# Fitting a nanobody to a GNAT family acetyltransferase

How does a protein grip a surface where acidic side chains lie beside nonpolar ones and exposed backbone? Binding displaces water, so buried polar groups need new partners, while nonpolar groups need a close fit. Here a nanobody meets that problem on a GNAT family acetyltransferase from Fusobacterium necrophorum.

Target: MRLETKRLYLRNWTEEDAEALYHCAKNPKVGPMAGWPAHQNVKESLKIIQDLLLTPYTFALILKEKNEIIGNVSLNIEEENPSSAELGCWMDVPFWGQELGVEALQEIIRLGFEELKLKELWASHFEENQQSRRLQEKCGLRFRYKKENVDCPLIHAVKTKYFNYITREEWLKNERGIAK

Starting binder: QVQLQESGGGLVQAGGSLRLSCAASERLDSIKAMGWFRQGPGKEREFAAAIYIETGNTYYADSVKGRFTISRDNDKNTVYLQMNSLKPDDTAVYYCAASTKYRRRGVSSEELYDYWGQGTQVTVSS

A model of the two together, with the target as the first chain:
């Protein structure tokens, strides 16, 4: 599957992307704030692609200007509630602060509500992850609840997580308001 | 409960072709993904190819890329593996697998798949 925004191509990951993934994911400022450790080598990145990223709505973000992979955006439909999905987004540090995360997340939200007809989308962030909080707010997600003492074994930490959401009805109302 | 029945295996000379079929007992639109795995003599089972039914996206192991093609026929509830330019190293039991659920696992991971066929033997003679 391939999607397009003003500055980005979104396409599914392939095993050939392992070096590009490593380049982005080796930066310790990226993964740990999302609950996963920085990648140590290309072999680890290949295994992550194989085990976790070859899913239907998980996309490499390609910056059109440089034709480079700069991050990831995902929509993961919940097994126990298939009308709901979890959003994910991460981006390499040099591309922060340019609204590229908002651009990517808005497109995956459109996919979820418009094409997949989902009823609800949600995302979470660690309490200290203010960049993810602001990104989610800019995309129209609003706070629902927090969980304290969440075990995050991949980073050997216990965290407070915030959970934000948006409904299809809210999204459609905003889109129709814009079009009027 | 999904039942899977593979067919189309056999003996073929190197450089030849075979087409494997996997018939599902359920409509394909109720299935999220289907894949082919293979186990050669004395080897661990490994991923060969997969398709996400809803999107039509296909995935291939590097060892078969460009030679194998996975496809589907929704009317027959069947997924195919076209195997061209076969090599002796392609000799294996080929298993069809299916998932009816969304999971946080990629298509090359056996943990994605809930249902497995009995397997069909492919033998490539040198």
């Amino acid at each position: 599957m391939r999607l397009e925004t003003k500055r980005l191509y979104l396409r599914n990951w392939t095993e050939e992307d392992a070096e590009a993934l490593y380049h982005c994911a080796k930066n310790p400022k990226v993964g740990p704030m999302a609950g996963w450790p920085a990648h140590q080598n290309v072999k680890e990145s290949l295994k992550i692609i194989q085990d976790l990223l070859l899913t239907p709505y998980t996309f490499a973000l390609i910056l059109k200007e440089k034709n480079e992979i700069i991050g990831n955006v995902s929509l993961n439909i919940e097994e126990e509630n298939p009308s709901s999905a979890e959003l994910g987004c991460w981006m390499d540090v040099p591309f922060w602060g340019q609204e590229l995360g908002v651009e990517a997340l808005q497109e995956i939200i459109r996919l979820g509500f418009e094409e997949l007809k989902l009823k609800e989308l949600w995302a979470s962030h660690f309490e200290e992850n203010q960049q993810s909080r602001r990104l989610q707010e800019k995309c129209g997600l609003r706070f629902r609840y927090k969980k304290e003492n969440v075990d995050c074994p991949l980073i050997h930490a216990v965290k407070t997580k915030y959970f934000n959401y948006i409904t299809r009805e809210e999204w459609l109302k905003n889109e129709r308001g814009i079009a009027k | 409960q999904v039942q899977l029945q593979e067919s189309g295996g056999g003996l073929v000379q190197a450089g030849g072709s075979l087409r494997l079929s996997c018939a599902a007992s359920e409509r394909l639109d109720s299935i999220k993904a289907m894949g082919w795995f293979r186990q050669g003599p004395g080897k661990e089972r490994e991923f060969a190819a997969a398709i996400y039914i809803e999107t039509g996206n296909t995935y291939y192991a590097d060892s078969v890329k460009g030679r194998f093609t996975i496809s589907r026929d929704n009317d027959k509830n069947t997924v195919y593996l076209q195997m061209n330019s076969l090599k002796p190293d392609d000799t294996a039991v080929y298993y069809c697998a299916a998932s009816t659920k969304y999971r946080r696992r990629g298509v090359s991971s056996e943990e994605l798949y809930d249902y497995w066929g009995q397997g069909t033997q492919v033998t490539v003679s040198s």

All structures and outcomes here come from prediction rather than measurement. Each candidate is compared with the template, the best design so far. Numbering is sequential along each chain, and CDR2 and CDR3 are binding loops of the nanobody.

## Lysine in place of Tyr102, asparagine in place of Arg104

Q: In CDR3, Tyr102 rests against target Ile77, while Arg104 touches target Asn76 and forms a salt bridge with Glu86. Does this candidate bind more tightly than the template?

A: No; predicted binding is far weaker, and no reliable pose emerges. Losing the ring, the charge pair or both could be responsible.

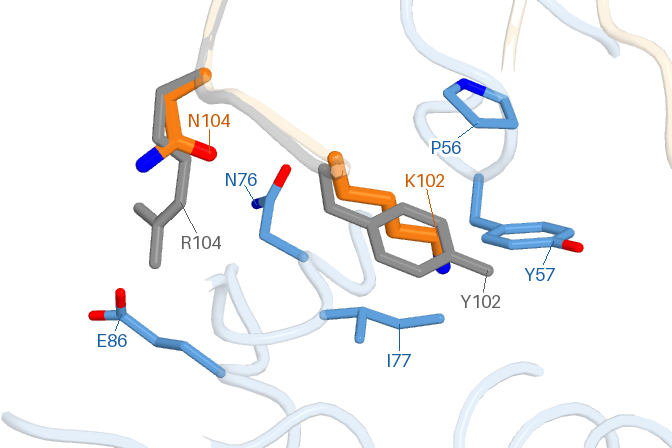
Lysine at 102 and asparagine at 104, overlaid on the template's pose near target Ile77 and Glu86, with old side chains gray, new ones orange and target residues blue. Here and below, any dashes link polar atoms that lie close in one sampled model; some don't hold up in repeat predictions, and the text doesn't count them.

## Lysine in place of Tyr52, isoleucine in place of Tyr102

Q: CDR2's Tyr52 lies across target Leu54, Thr55 and Pro56 and hydrogen-bonds to Leu54's backbone; binder Tyr102 meets target Ile77. What happens to affinity when both are replaced?

A: Predicted affinity falls. The binder's placement is uncertain, perhaps because two broad aromatic surfaces are gone.

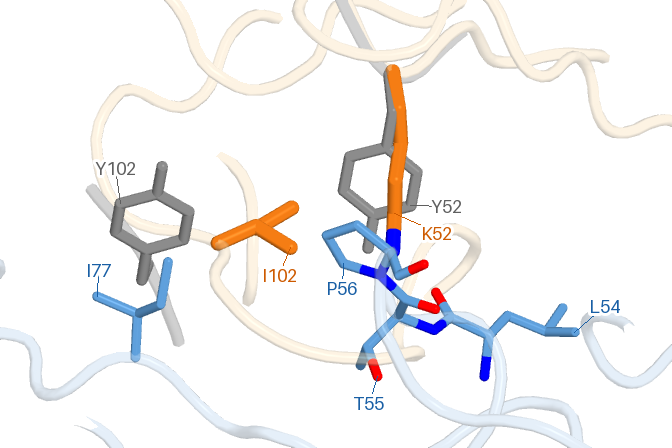
Lysine at 52 and isoleucine at 102, overlaid on the template's pose near target Pro56 and Ile77.

## Lysine in place of Tyr52

Q: Now only the binder's tyrosine over target Leu54 to Pro56 changes. Is the effect enhancing, neutral or detrimental?

A: Strongly detrimental in the prediction, with no dependable pose. Flexible, charged lysine probably cannot reproduce the ring's fit. The contacts do not explain why the preceding pair suffers less.

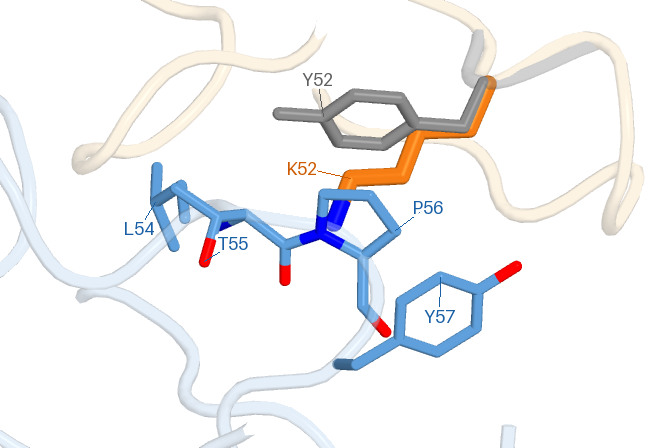
Lysine at 52, overlaid on the template's pose beside target Leu54, Thr55 and Pro56.

## Tyrosine in place of Gly106

Q: CDR3's Gly106 shares a backbone-to-backbone hydrogen bond with target Asp51. Does the tyrosine candidate bind more tightly?

A: No; modelled binding is much weaker, and the pose is unresolved. Glycine may allow a close approach or backbone turn that a bulky residue cannot.

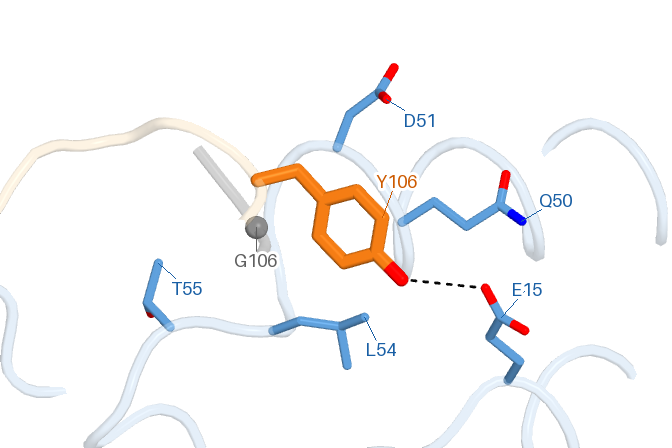
Tyrosine at 106, with target Gln50, Asp51 and Leu54.

## Leucine in place of Ser108

Q: CDR3's Ser108 hydrogen-bonds to the backbone of target Gln50. What happens to affinity with leucine here?

A: Predicted affinity rises, and this candidate becomes the template. Leu108 nestles against target Gln50 and Leu54, although binder Val107 stops packing against that leucine. Burying nonpolar surface seems worth more here than serine's hydrogen bond, which water can readily replace.

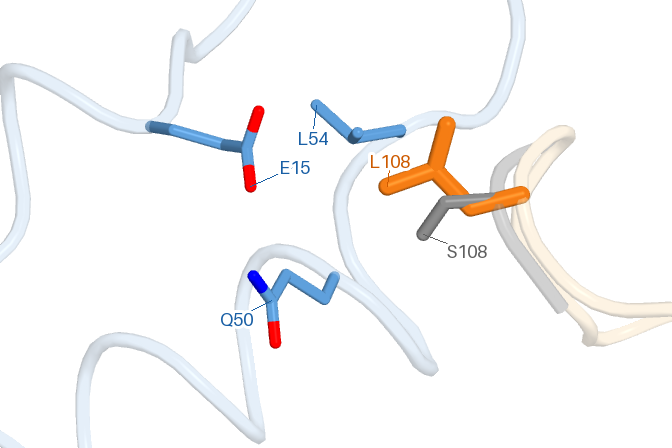
Leucine at 108, with target Gln50 and Leu54.

## Proline in place of Arg105

Q: CDR3's Arg105 only grazes target Asp51, Leu52 and Thr55. Is proline enhancing, neutral or detrimental?

A: Severely detrimental to computed affinity, leaving no trustworthy pose. Proline restricts the backbone and may distort the loop where binder Gly106 and Val107 hydrogen-bond to the target.

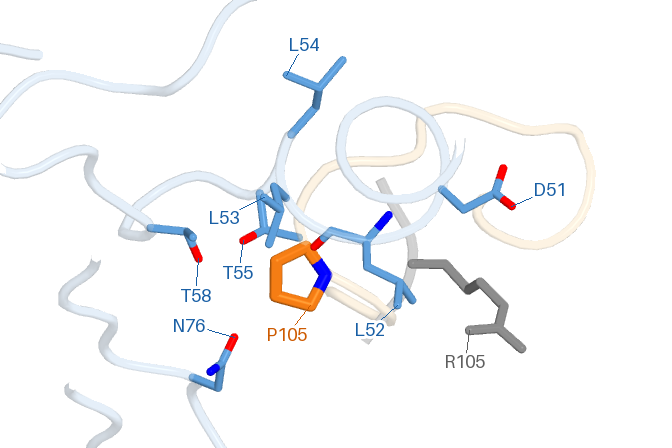
Proline at 105, overlaid on the template's pose near target Asp51, Leu52 and Thr55.

## Valine in place of Thr55, isoleucine in place of Val107

Q: CDR2's Thr55 leans on target Tyr57, and CDR3's Val107 hydrogen-bonds backbone to backbone with target Leu54. Does this candidate bind more tightly?

A: Yes, it is predicted to, and both mutations join the template. Both contacts persist. Trading threonine's hydroxyl for a methyl may suit the target's aromatic ring, but neither mutation is tested alone.

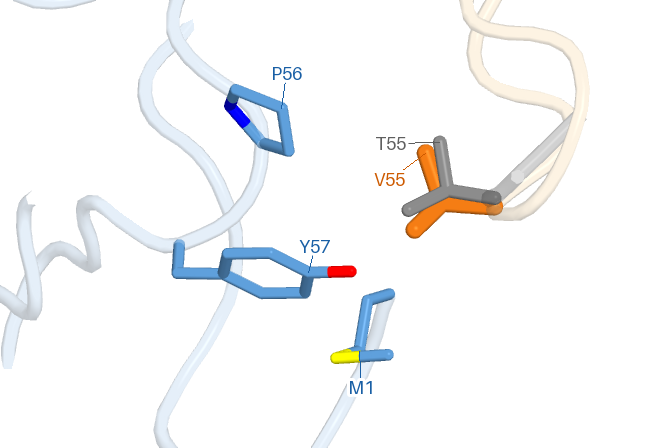
Valine at 55, with target Met1, Pro56 and Tyr57.

## Glycine in place of Glu111

Q: CDR3's Glu111 has no lasting contact with the target. What happens to affinity when glycine replaces it?

A: Predicted affinity holds about steady, and the template keeps glutamate. Glycine finds no regular partner either, suggesting that this side chain matters little to the interface.

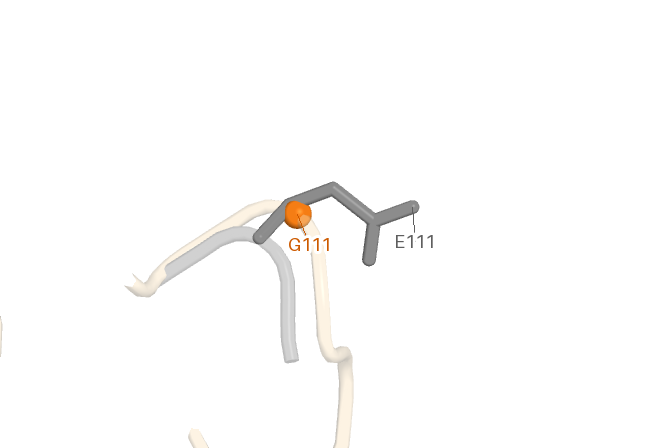
Glycine at 111, with no target residue close enough to draw.

## Aspartate in place of Asn57, serine in place of Leu108

Q: CDR2's Asn57 hydrogen-bonds to target Asn12 and the backbone of Met1; binder Leu108 covers target Gln50 and Leu54. Is this pair of mutations enhancing, neutral or detrimental?

A: Highly detrimental, by prediction. Asp57 keeps only the Met1 bond, and Ser108 exchanges packing for a bond to Gln50's backbone. Either loss may matter, as may adding negative charge at an acidic site.

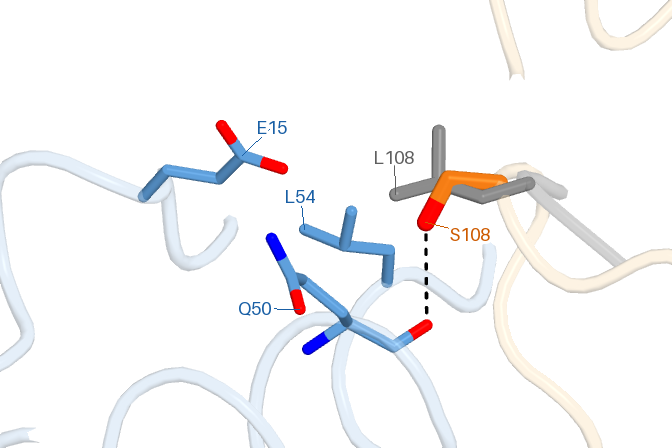
Serine at 108, with target Glu15, Gln50 and Leu54.

## Leucine in place of Thr58, alanine in place of Ser99

Q: Neither CDR2's Thr58 nor CDR3's Ser99 consistently touches the target. Does this candidate bind more tightly?

A: Yes, modelled binding is tighter, and both mutations carry forward. Neither new residue makes steady contact, so the interface offers no explanation. One or both might help shape the loops.

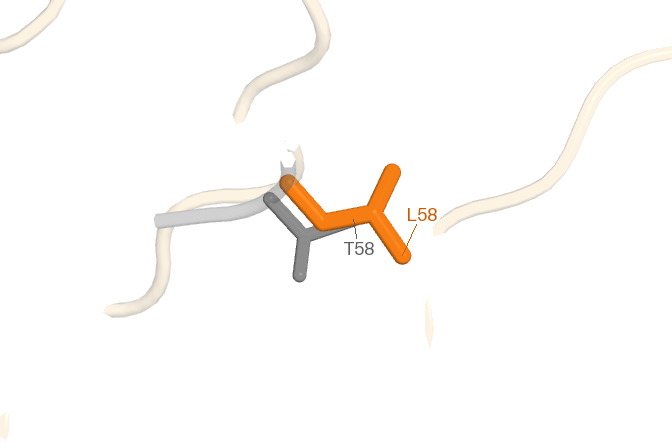
Leucine at 58, with no target residue near enough to show.

## Isoleucine in place of Tyr59, aspartate in place of Leu108

Q: CDR2's Tyr59 and CDR3's Leu108 both press on target Leu54, and Leu108 also meets target Gln50. What happens to affinity when both change?

A: Predicted affinity falls sharply, with no convincing pose. Aspartate probably sits poorly against a nonpolar side chain, and isoleucine may lack tyrosine's reach; their effects cannot be separated.

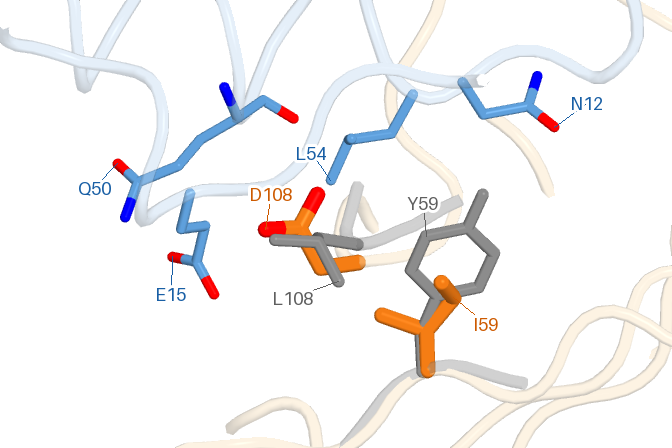
Isoleucine at 59 and aspartate at 108, overlaid on the template's pose near target Glu15, Gln50 and Leu54.

## Leucine in place of Ile107

Q: Binder Ile107 pairs its backbone with that of target Leu54. Is its isomer leucine enhancing, neutral or detrimental?

A: Strongly detrimental to expected affinity, and the binder cannot be placed reliably. Valine and isoleucine both branch at the beta carbon, which favors extended backbones. Leucine branches farther out and may support the pairing less well.

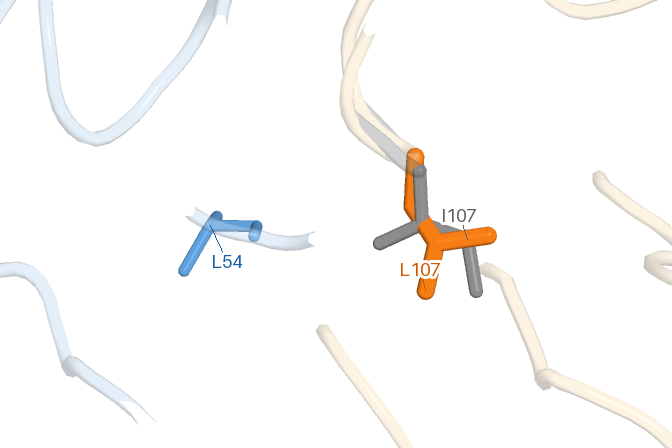
Leucine at 107, with target Leu54.

## Threonine in place of Leu58, serine in place of Leu108

Q: Binder Leu58 has no regular target partner, while Leu108 lies against target Gln50 and Leu54. Does restoring both starting residues tighten binding?

A: No; predicted binding is far weaker. Thr58 makes no steady contact, and Ser108 again bonds to Gln50's backbone instead of packing. Elsewhere, binder Asn57 loses its bond to target Met1, and binder Arg103 its packing against target Glu79. The result fits a preference for leucine at 108, though position 58 may contribute.

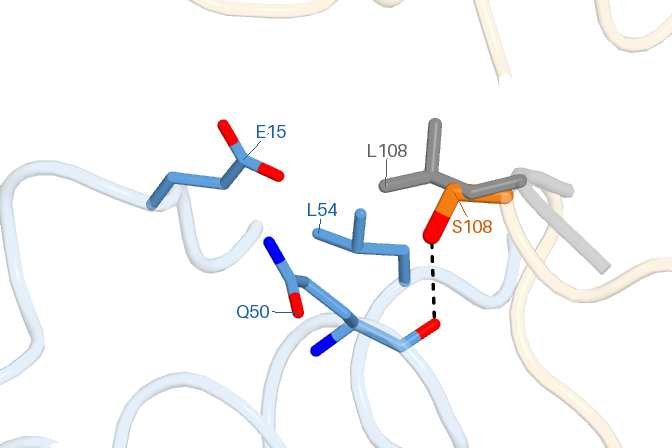
Serine at 108, beside target Gln50 and Leu54.

## Leucine in place of Tyr52 and of Arg103

Q: Binder Tyr52 spans target Leu54 to Pro56, while CDR3's Arg103 packs against target Glu79 and forms a salt bridge with it. What happens to affinity with leucine at both positions?

A: Computed affinity falls steeply, and no clear pose remains. Leucine's side chain offers neither tyrosine's hydrogen bond nor arginine's charge, so either mutation could be costly.

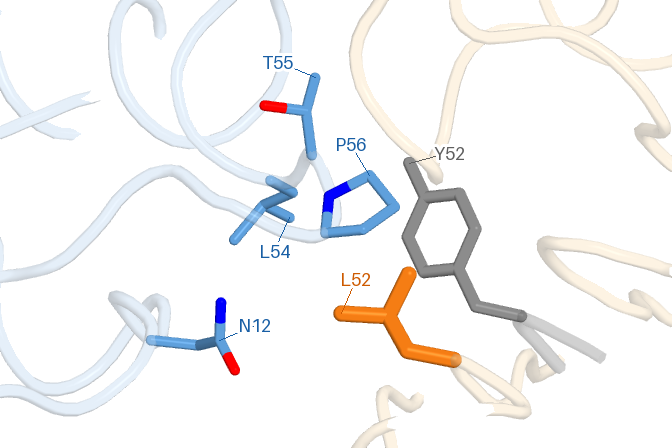
Leucine at 52, with target Leu54, Thr55 and Pro56.

## Tryptophan in place of Tyr102, asparagine in place of Arg104

Q: Binder Tyr102 contacts target Ile77, and binder Arg104 engages target Asn76 and Glu86. Are these mutations enhancing, neutral or detrimental?

A: Detrimental, as modelled. Trp102 reaches target Pro56 as well as Ile77, but Asn104 merely brushes target Leu52, and binder Arg103 stops packing against target Glu79. The lost contacts, including the Glu86 salt bridge, may outweigh anything the larger ring adds.

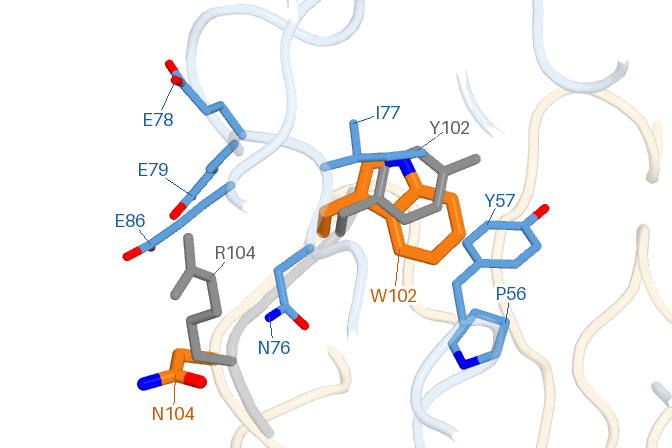
Tryptophan at 102 and asparagine at 104, with target Pro56, Ile77, Glu79 and Glu86.

## What the predictions favor

The best design carries Val55, Leu58, Ala99, Ile107 and Leu108. It has a confidently modelled interface and is predicted to bind far better than the starting binder.

Final binder: QVQLQESGGGLVQAGGSLRLSCAASERLDSIKAMGWFRQGPGKEREFAAAIYIEVGNLYYADSVKGRFTISRDNDKNTVYLQMNSLKPDDTAVYYCAAATKYRRRGILSEELYDYWGQGTQVTVSS

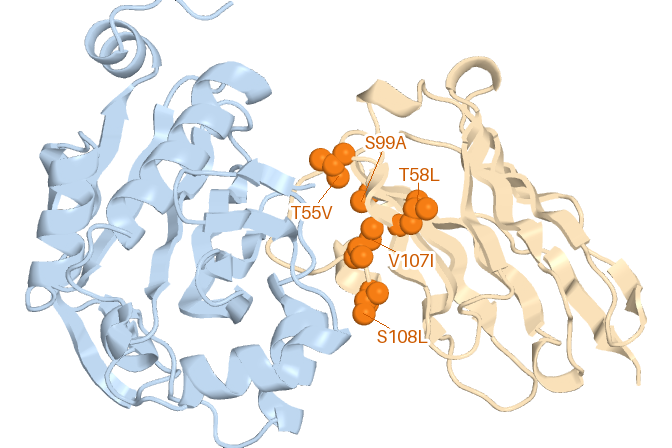
The final complex, with the target pale blue, the binder pale orange and mutated side chains as orange spheres.

The predictions favor aromatic and nonpolar cover for the target loop from Leu54 to Tyr57, supplied by binder Tyr52, Val55, Tyr59 and Leu108, with Tyr102 against target Ile77. They favor backbone pairing through glycine at binder position 106 and a beta-branched residue at 107. Polar partners complete the fit, although none is tested alone: binder Asn57 bonds to target Met1 and Asn12, while Arg103, Arg104 and framework Lys65 pair with target Glu79, Glu86 and Glu16, respectively.

They argue against lysine at binder position 52, proline at 105, tyrosine at 106 and leucine at 107. Candidates that put a small polar or acidic residue at 108, or give up either salt-bridging arginine, also fare worse.